Reading a nanobody interface against a DUF503 domain protein

The target is a DUF503 domain-containing protein from Bacillota, possibly one domain of a longer chain. The binder is a nanobody of 117 residues, numbered here straight along its chain rather than by an antibody scheme. Structures and binding outcomes alike are computed, not measured, and may be mistaken.

Target sequence: MSHFIGTLIVELHIPQAHSLKEKRSVVKSVIARTREKFNVSVAEVDYHDMWQRAEIAVAVVSGSHTEVDRMLETILIFIQSSFSGDLISVNKEVL
Starting binder sequence: DVQLVESGGGVVQPGGSLRLSCVASGYTVSTLGTGWYRQAPGKEREKVAHINISGGTWYADSAKGRFTISRDESKNTVYLQMNSLRPEDTAAYYCRALNPRRARFYWGQGTLVTVSS

The two are predicted to dock like this:
Amino acid sequence: MSHFIGTLIVELHIPQAHSLKEKRSVVKSVIARTREKFNVSVAEVDYHDMWQRAEIAVAVVSGSHTEVDRMLETILIFIQSSFSGDLISVNKEVL
Amino acid sequence: DVQLVESGGGVVQPGGSLRLSCVASGYTVSTLGTGWYRQAPGKEREKVAHINISGGTWYADSAKGRFTISRDESKNTVYLQMNSLRPEDTAAYYCRALNPRRARFYWGQGTLVTVSS
Repeated sequence: MSHFIGTLIVELHIPQAHSLKEKRSVVKSVIARTREKFNVSVAEVDYHDMWQRAEIAVAVVSGSHTEVDRMLETILIFIQSSFSGDLISVNKEVL
Repeated sequence: DVQLVESGGGVVQPGGSLRLSCVASGYTVSTLGTGWYRQAPGKEREKVAHINISGGTWYADSAKGRFTISRDESKNTVYLQMNSLRPEDTAAYYCRALNPRRARFYWGQGTLVTVSS
């Protein structure tokens, strides 16, 4: 196989958000910065109506399994540092 | 892999203090988001505090103003300073860290805190 697709699904805890608007502002910022820094596909995929939870999905492609693994690790570190909350769950797959 | 070892638990009287330590191995503590959790007998495990990679902290309402989370990179350790302890703080305390390379959470085996007269 000459291509690998990596996915990362993370659930965020955003305890400082006290409205849907505040939560969405944090999530949009995380998504925009992640997309800009790594040139990857990123979207909010669940918990759209919750004030202090969000789920974000990331997808990357490479010709190297090792590079996919390295990219996902770097992205996960970046997401953790991109907001003042914490991660509730993480799911990684490489296809 | 990441291994986490908690220590510093014990028996204290109400109003006392304890400092819990979570020593990490396998990865540098500054590259991990770390949280402290506790579980009292017959209850669900609950989050008490966290410190993220950027150094941002959070505390549950039950801990706010009494507990302080911090880390010391030179000792590869995350601390939970617990002051003004109450009987309801009695629990096994666990640290949890995210291993970003494996994309998995790892738990220590816990340290017991008992607050009683």

In the model, the nanobody sits across a helix of the target (Glu73, Leu76, Ile77, Gln80, Ser81) and a neighboring strand (Asp86 to Val90, then Lys92), with the loop at Ser84 and Gly85 between them. CDR3 does most of the work. Arg96 forms a salt bridge with the target's Asp86 and its side chain hydrogen-bonds to the backbone of Leu87. Leu98 and Pro100 cover Leu76, with Pro100 also reaching Ile77. Arg101 lies against Glu73, Ala103 against Lys92, and Phe105 along Leu87 to Val90. From CDR2, Ile53 meets Ile77 and Gln80, while Trp58 meets His13 and Pro15. Framework Lys47 adds a second salt bridge to Asp86.

Each step below edits the parent, meaning the best design so far. Edits are carried forward only when the prediction favors them.

Step 1. The edits are glycine in place of Arg96 and tyrosine in place of Arg101, both in CDR3. According to the prediction, they make the binder much worse at holding the target. The edited complex is not placed with confidence, so its new contacts cannot be read. In the parent, Arg96 pairs with the target's Asp86 and Arg101 lies against Glu73. Both edits remove a positive charge facing an acidic residue, which probably matters. The parent stays as it was.

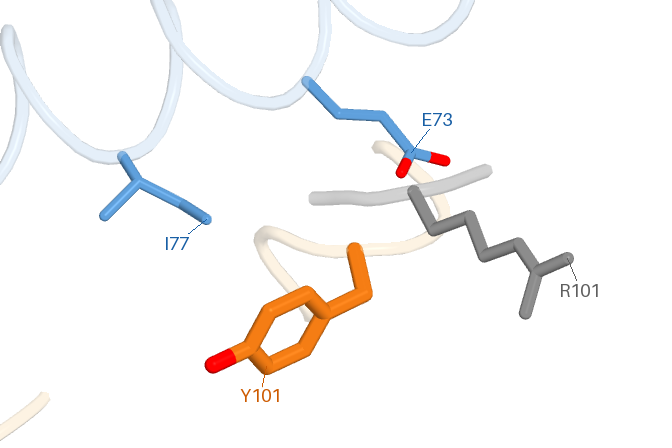
Close-up of tyrosine in place of Arg101 near the target's Glu73 and Ile77, with the old side chain gray, the new one orange and the target's residues blue. In every panel, a dashed line is a polar contact in that particular model; the text counts only contacts that most of the models share.

Step 2. The edits are valine in place of Thr31 and lysine in place of Gly33, both in CDR1. If the parent is edited this way, it is predicted to bind the target far less strongly. Thr31 has no steady contact to lose, but the backbone of Gly33 hydrogen-bonds to the target's Gln80. A long lysine side chain may crowd that close approach, though the model gives no dependable view of it. The parent is kept.

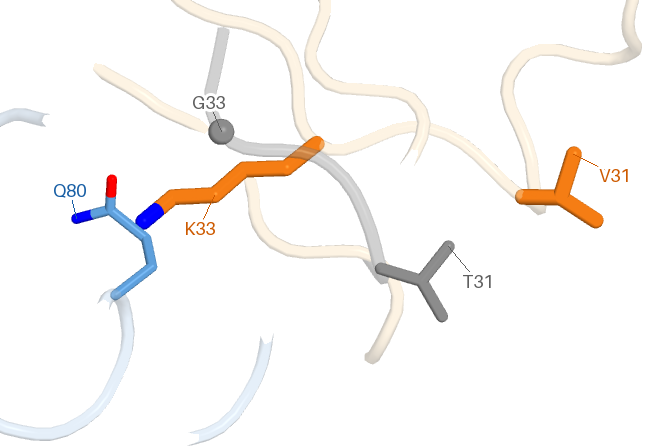
Close-up of lysine in place of Gly33 and valine in place of Thr31, with the target's Gln80.

Step 3. The edits are methionine in place of Ile53 in CDR2 and asparagine in place of Ala103 in CDR3. Computed against the parent, the pair comes out strongly negative for binding. Ile53 had rested on the target's Ile77 and Gln80, and Ala103 on Lys92. The new arrangement is too uncertain to read; one possible reason is that asparagine is bulkier than alanine where the fit is close. Neither edit is carried forward.

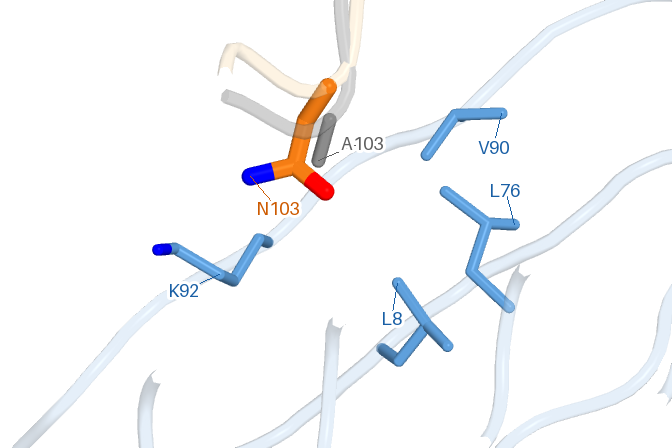
Close-up of asparagine in place of Ala103, with the target's Leu8, Leu76, Val90 and Lys92.

Step 4. The edits are isoleucine in place of Pro100 and tyrosine in place of Phe105, both in CDR3. Of the two, the parent and this variant, the better predicted binder is the parent, by a wide margin. Pro100 covers the target's Leu76 and Ile77, and Phe105 runs along Leu87, Ile88, Ser89 and Val90. Isoleucine is also nonpolar, so greasiness alone does not seem to be enough at 100; proline's rigid ring may help shape the loop. The parent stands.

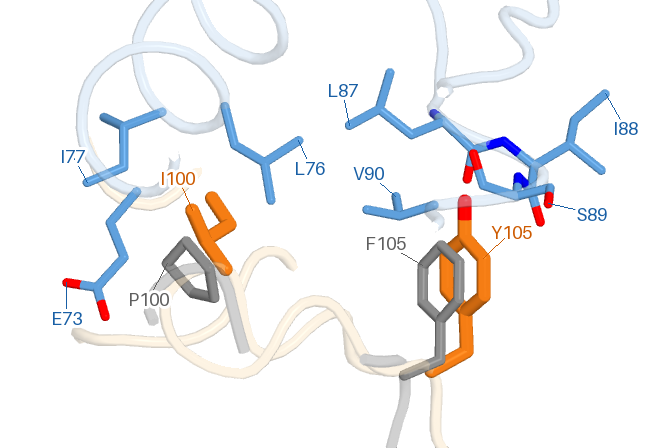
Close-up of isoleucine in place of Pro100 and tyrosine in place of Phe105, with the target's Leu76, Ile77 and Leu87 to Val90.

Step 5. The edits are asparagine in place of Gly33 and valine in place of Pro100. According to the prediction, they make the binder much worse at holding the target. At stake are the backbone hydrogen bond from Gly33 to the target's Gln80 and the cover Pro100 gives Leu76 and Ile77. No trustworthy placement shows what replaces them. Valine lacks proline's ring, which may again disturb the loop. The parent is unchanged.

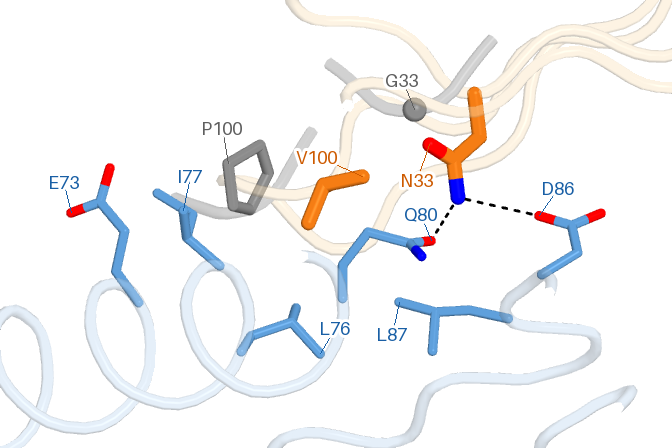
Close-up of valine in place of Pro100 and asparagine in place of Gly33, with the target's Leu76, Ile77 and Gln80.

Step 6. The edits are isoleucine in place of Thr34 in CDR1 and leucine in place of Phe105 in CDR3. If the parent is edited this way, it is predicted to bind the target more strongly. Residue 34 has no steady contact before or after. Leu105 touches only the target's Ser89 and Val90, fewer residues than Phe105 did, while Ile53 gains Ser81 and Leu98 gains Leu87. His50 loses its hydrogen bond to the backbone of Gly85. Perhaps the smaller leucine lets its neighbors settle closer, but the two edits cannot be separated. Both are carried forward in the new parent.

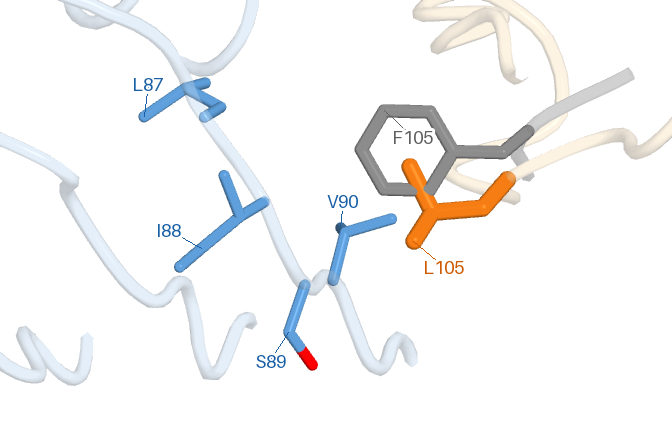
Close-up of leucine in place of Phe105, with the target's Leu87, Ile88, Ser89 and Val90.

Step 7. The edits are leucine in place of Trp58 in CDR2 and tyrosine in place of Arg96 in CDR3. Computed against the new parent, the pair comes out strongly negative for binding. Trp58 lies on the target's His13 and Pro15, and Arg96 holds its salt bridge with Asp86. Tyrosine has size but no positive charge to offer Asp86, a likely cost. The edited complex is not modelled reliably enough to say more. The parent remains.

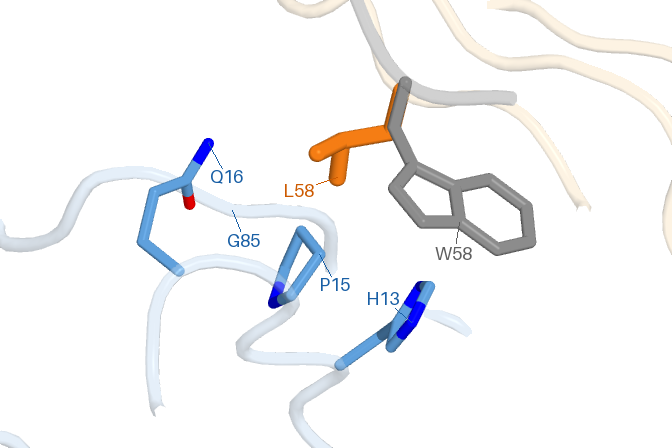
Close-up of leucine in place of Trp58, laid onto the earlier design's pose, with the target's His13, Pro15, Gln16 and Gly85.

Step 8. Three CDR3 edits come together: serine in place of Arg96, phenylalanine in place of Leu98 and phenylalanine in place of Arg101. Of the two, the parent and this variant, the better predicted binder is the parent, by a wide margin. Leu98 had nestled among the target's Leu76, Leu87 and Val90, while the two arginines faced Asp86 and Glu73. Losing both positive charges is a plausible cause, but the uncertain model cannot divide the blame. The parent is retained.

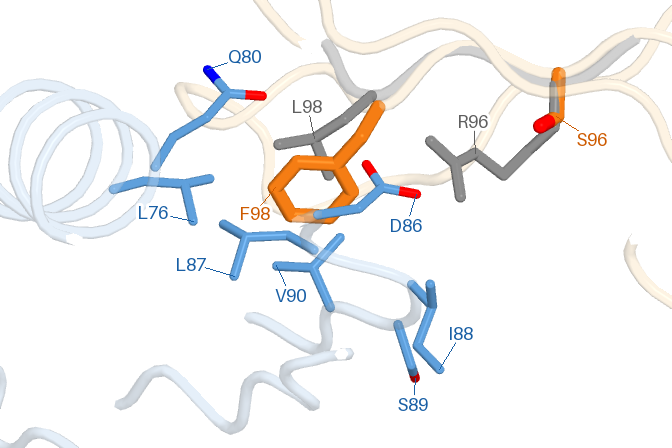
Close-up of phenylalanine in place of Leu98 and serine in place of Arg96, laid onto the earlier design's pose, with the target's Leu76, Asp86, Leu87 and Val90.

Step 9. The edits are leucine in place of Asn52 in CDR2 and phenylalanine in place of Arg101 in CDR3. According to the prediction, they make the binder worse at holding the target. This time the contacts can be read. Leu52 swaps a side-chain hydrogen bond to the backbone of the target's Gly85 for contact with Gln80 and Ser81. Phe101 still touches Glu73, but without a charge to match it, which may be the weakness. Framework Tyr37 gains a hydrogen bond to Asp86, evidently not enough to compensate. The parent is kept.

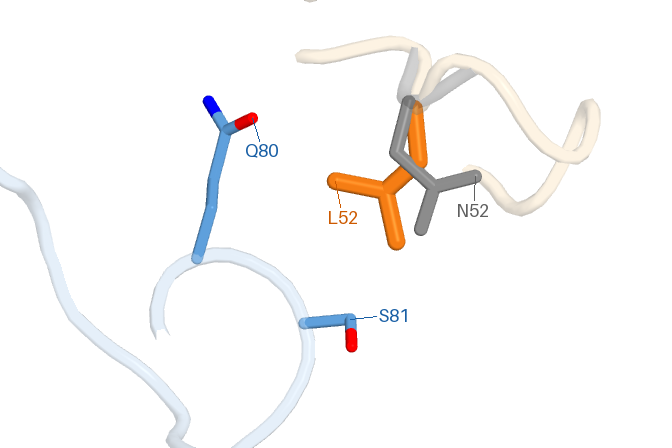
Close-up of leucine in place of Asn52, with the old binder laid onto the new pose and the target's Gln80 and Ser81.

Step 10. Three CDR3 edits are made: tyrosine in place of Pro100, leucine in place of Ala103 and phenylalanine in place of Arg104. If the parent is edited this way, it is predicted to bind the target far less strongly. Pro100 and Ala103 sit against the target's Leu76, Ile77 and Lys92; Arg104 only grazes Val90. Tyrosine and leucine are much larger than what they replace, so crowding is a reasonable guess, though the pose is unclear. Nothing is carried forward.

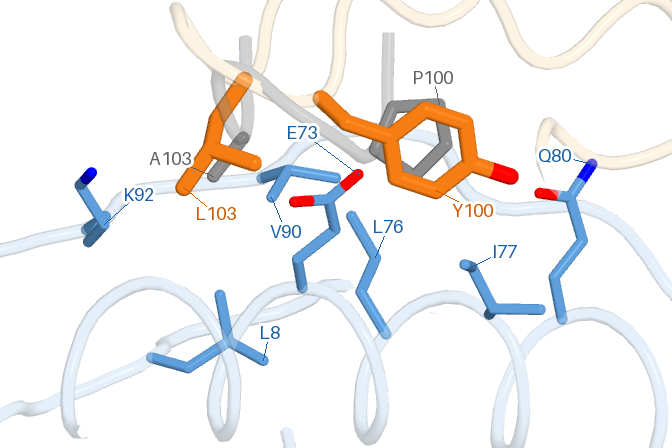
Close-up of tyrosine in place of Pro100 and leucine in place of Ala103, with the target's Leu76, Ile77, Val90 and Lys92.

Step 11. The edits are asparagine in place of Gly33 in CDR1 and tyrosine in place of Trp58 in CDR2. Computed against the parent, the pair comes out negative for binding. Asn33 gains contact with the target's Gln80, yet Tyr58 has no steady contact where Trp58 had met His13 and Pro15. Tyrosine is aromatic too, but smaller, and may not span the gap. Asn52 also loses its hydrogen bond to the backbone of Gly85. The parent stays.

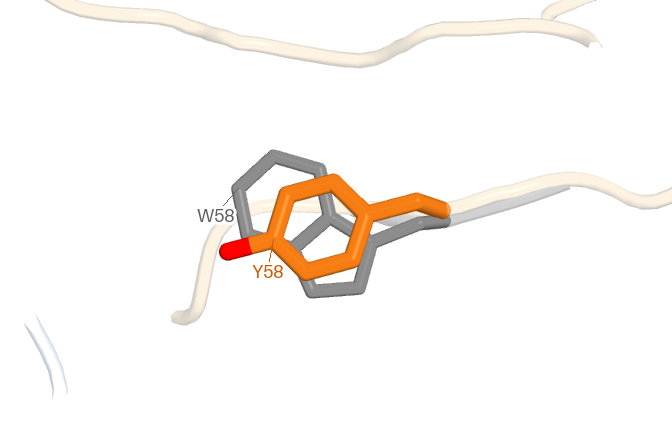
Close-up of tyrosine in place of Trp58, with the old binder laid onto the new pose and no target residue near enough to be drawn.

Step 12. The edits are asparagine in place of Gly33 and phenylalanine in place of Leu105, the latter restoring the starting residue. Of the two, the parent and this variant, the better predicted binder is the parent. Phe105 regains the target's Leu87 and Ile88, and Asn33 touches Gln80. Meanwhile Lys47 loses a hydrogen bond to His13, Asn52 loses the one to the backbone of Gly85, and Ile53 leaves Gln80. The added bulk may cost more in these neighbors than it earns. Leu105 stays in the parent.

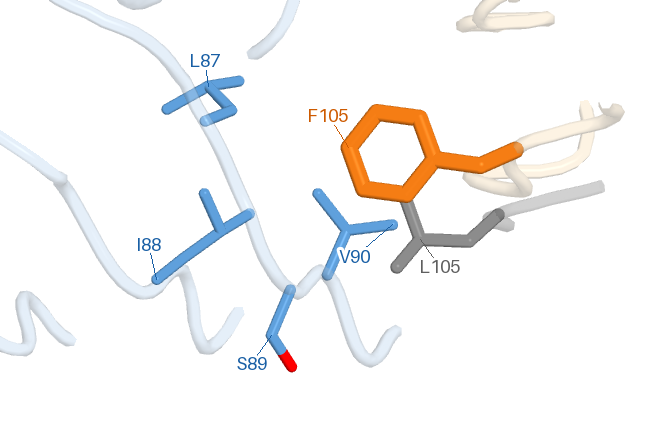
Close-up of phenylalanine in place of Leu105, with the target's Leu87, Ile88, Ser89 and Val90.

Step 13. Three CDR3 edits are made: serine in place of Arg96, leucine in place of Ala103 and valine in place of Leu105. According to the prediction, they make the binder much worse at holding the target. The parent's contacts at risk are the salt bridge to the target's Asp86, the touch on Lys92, and Leu105's hold on Ser89 and Val90. Serine cannot replace arginine's charge, a likely part of the loss. The pose is too doubtful to apportion the rest. The parent is unchanged.

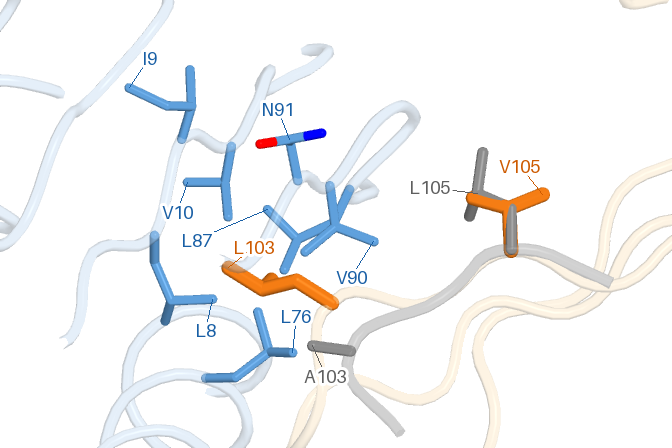
Close-up of leucine in place of Ala103 and valine in place of Leu105, laid onto the earlier design's pose, with the target's Leu8, Leu76, Leu87 and Val90.

Step 14. The edits are aspartate in place of Asn52 in CDR2 and valine in place of Pro100 in CDR3. If the parent is edited this way, it is predicted to bind the target far less strongly. Asn52 had hydrogen-bonded to the backbone of the target's Gly85, next to Asp86. A new negative charge near that acidic residue may be repelled, but the model is not sure of the complex, and the change at 100 is present too. The parent is kept.

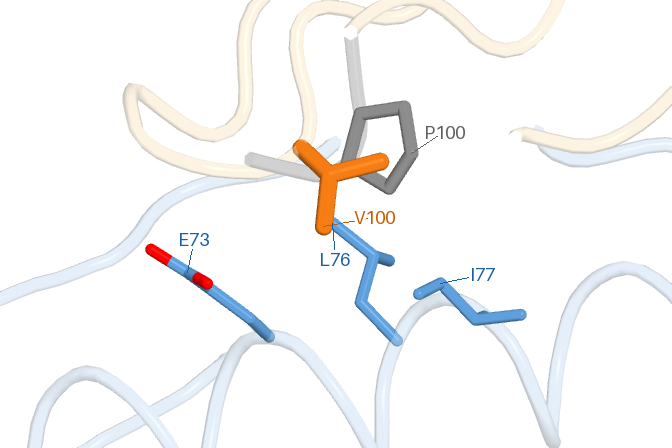
Close-up of valine in place of Pro100, with the target's Glu73, Leu76 and Ile77.

Step 15. The edits are lysine in place of Thr31 in CDR1, with phenylalanine in place of Leu98 and serine in place of Arg101 in CDR3. Computed against the parent, the set comes out strongly negative for binding. Phe98 keeps the target's Leu76 and Leu87 but loses Val90. Ser101 hydrogen-bonds to Glu73, though it is short and uncharged, which may make it a poor stand-in for arginine. Lys31 finds no steady contact. The parent remains.

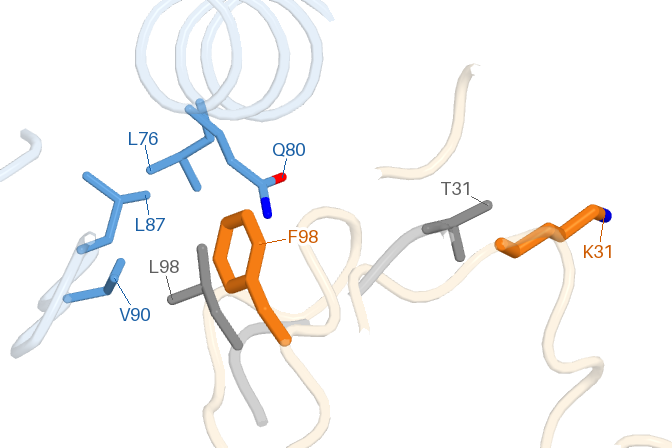
Close-up of phenylalanine in place of Leu98 and lysine in place of Thr31, with the target's Leu76, Gln80, Leu87 and Val90.

Step 16. Three CDR3 edits are made: tyrosine in place of Leu98, glutamate in place of Pro100 and aspartate in place of Ala103. Of the two, the parent and this variant, the better predicted binder is the parent, by a wide margin. Leu98 and Pro100 cover the target's nonpolar Leu76, Leu87, Val90 and Ile77. Placing polar and charged groups there is probably unfavorable. Aspartate beside Lys92 might have looked attractive by charge, but no rescue is evident, and the pose is uncertain. The parent stands.

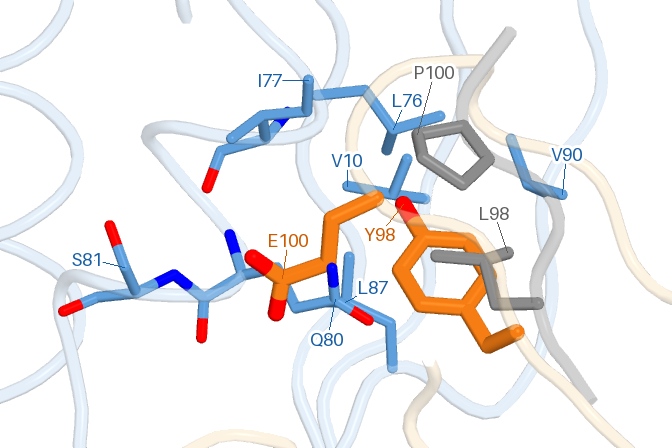
Close-up of tyrosine in place of Leu98 and glutamate in place of Pro100, laid onto the earlier design's pose, with the target's Leu76, Ile77, Leu87 and Val90.

Step 17. The edits are leucine in place of Thr31 in CDR1, tyrosine in place of Asn52 in CDR2 and glutamate in place of Arg102 in CDR3. According to the prediction, they make the binder better at holding the target. Tyr52 gives up the hydrogen bond to the backbone of the target's Gly85 and lies on Gln80 and Ser81. Leu52 touched the same two residues in step 9, so that contact alone does not explain the gain; tyrosine's mix of ring and hydroxyl may suit these polar neighbors better. Glu102 just reaches Lys92, and Leu31 has no steady contact. The edits were not tested apart, and all three are carried forward.

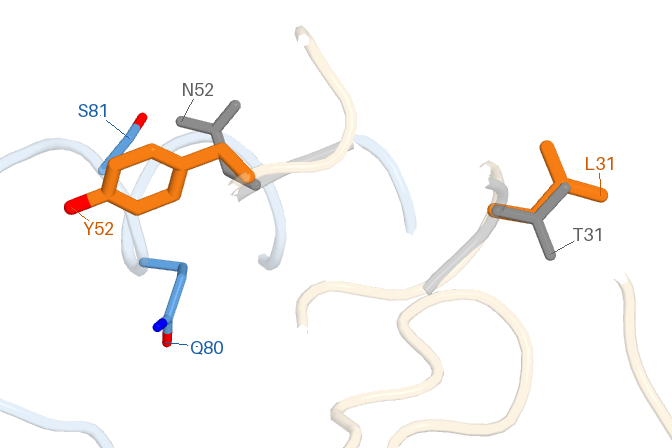
Close-up of tyrosine in place of Asn52 and leucine in place of Thr31, with the old binder laid onto the new pose and the target's Gln80 and Ser81.

Step 18. The edits are glutamate in place of Leu98 and isoleucine in place of Leu105, both in CDR3. If the parent is edited this way, it is predicted to bind the target far less strongly. Leu98 lies among the target's Leu76, Gln80 and Val90, and Leu105 against Ile88. A negative charge in such a largely nonpolar spot is a likely problem, though the complex is not confidently placed. The parent is kept.

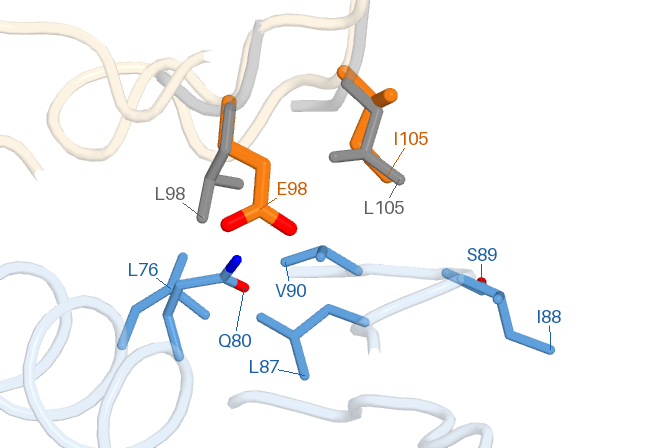
Close-up of glutamate in place of Leu98 and isoleucine in place of Leu105, laid onto the earlier design's pose, with the target's Leu76, Gln80, Ile88 and Val90.

The best design overall is therefore the parent from step 17, which carries Leu31, Ile34, Tyr52, Glu102 and Leu105. It is predicted to bind far better than the starting design, and its modelled interface is moderately confident.

Final binder sequence: DVQLVESGGGVVQPGGSLRLSCVASGYTVSLLGIGWYRQAPGKEREKVAHIYISGGTWYADSAKGRFTISRDESKNTVYLQMNSLRPEDTAAYYCRALNPREARLYWGQGTLVTVSS

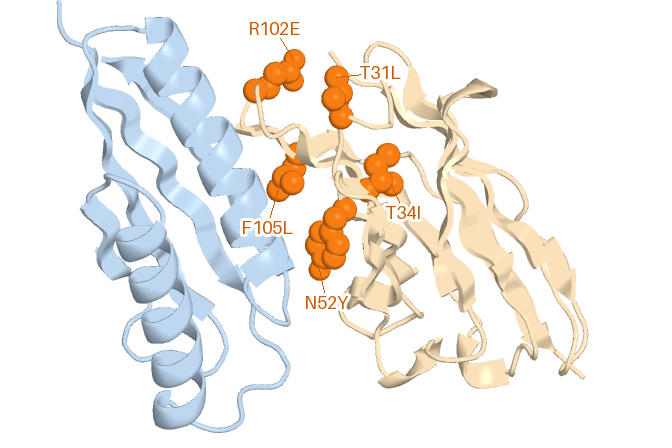
The whole final complex, with the target pale blue, the binder pale orange and the side chains that differ from the start shown as orange spheres.

What this target wants from a binder, as far as the predictions show, is positive charge at its acidic residues and compact nonpolar side chains between them. Arg96 is the clearest case: glycine, tyrosine and serine all fall far behind, always alongside other edits, and none can form the salt bridge with Asp86. Lys47, never edited, also pairs with Asp86. Arg101 faces Glu73, and tyrosine, phenylalanine and serine all do worse in their combinations.

Between these charges, the predictions favor leucine at 98 and proline at 100, over Leu76 and its neighbors. Larger aromatics or glutamate at 98, and every replacement tried at 100, belong to losing sets. Ala103 is best left small beside Lys92. At 105, leucine sits in both improved designs, while the aromatic and branched alternatives tried fare worse in company.

At the edges, the predictions favor keeping Gly33 without a side chain and Trp58 at full size. Position 52 seems to accept tyrosine against Gln80 and Ser81, whereas leucine and aspartate appear only in losing sets. Glutamate at 102, near Lys92, is promising but untested alone, as are the changes at 31 and 34, whose benefit the contacts do not explain. Above all, avoid stripping the arginines, putting negative charge on the nonpolar patch, or counting contacts as proof: several variants gain new ones and are still predicted to bind less well.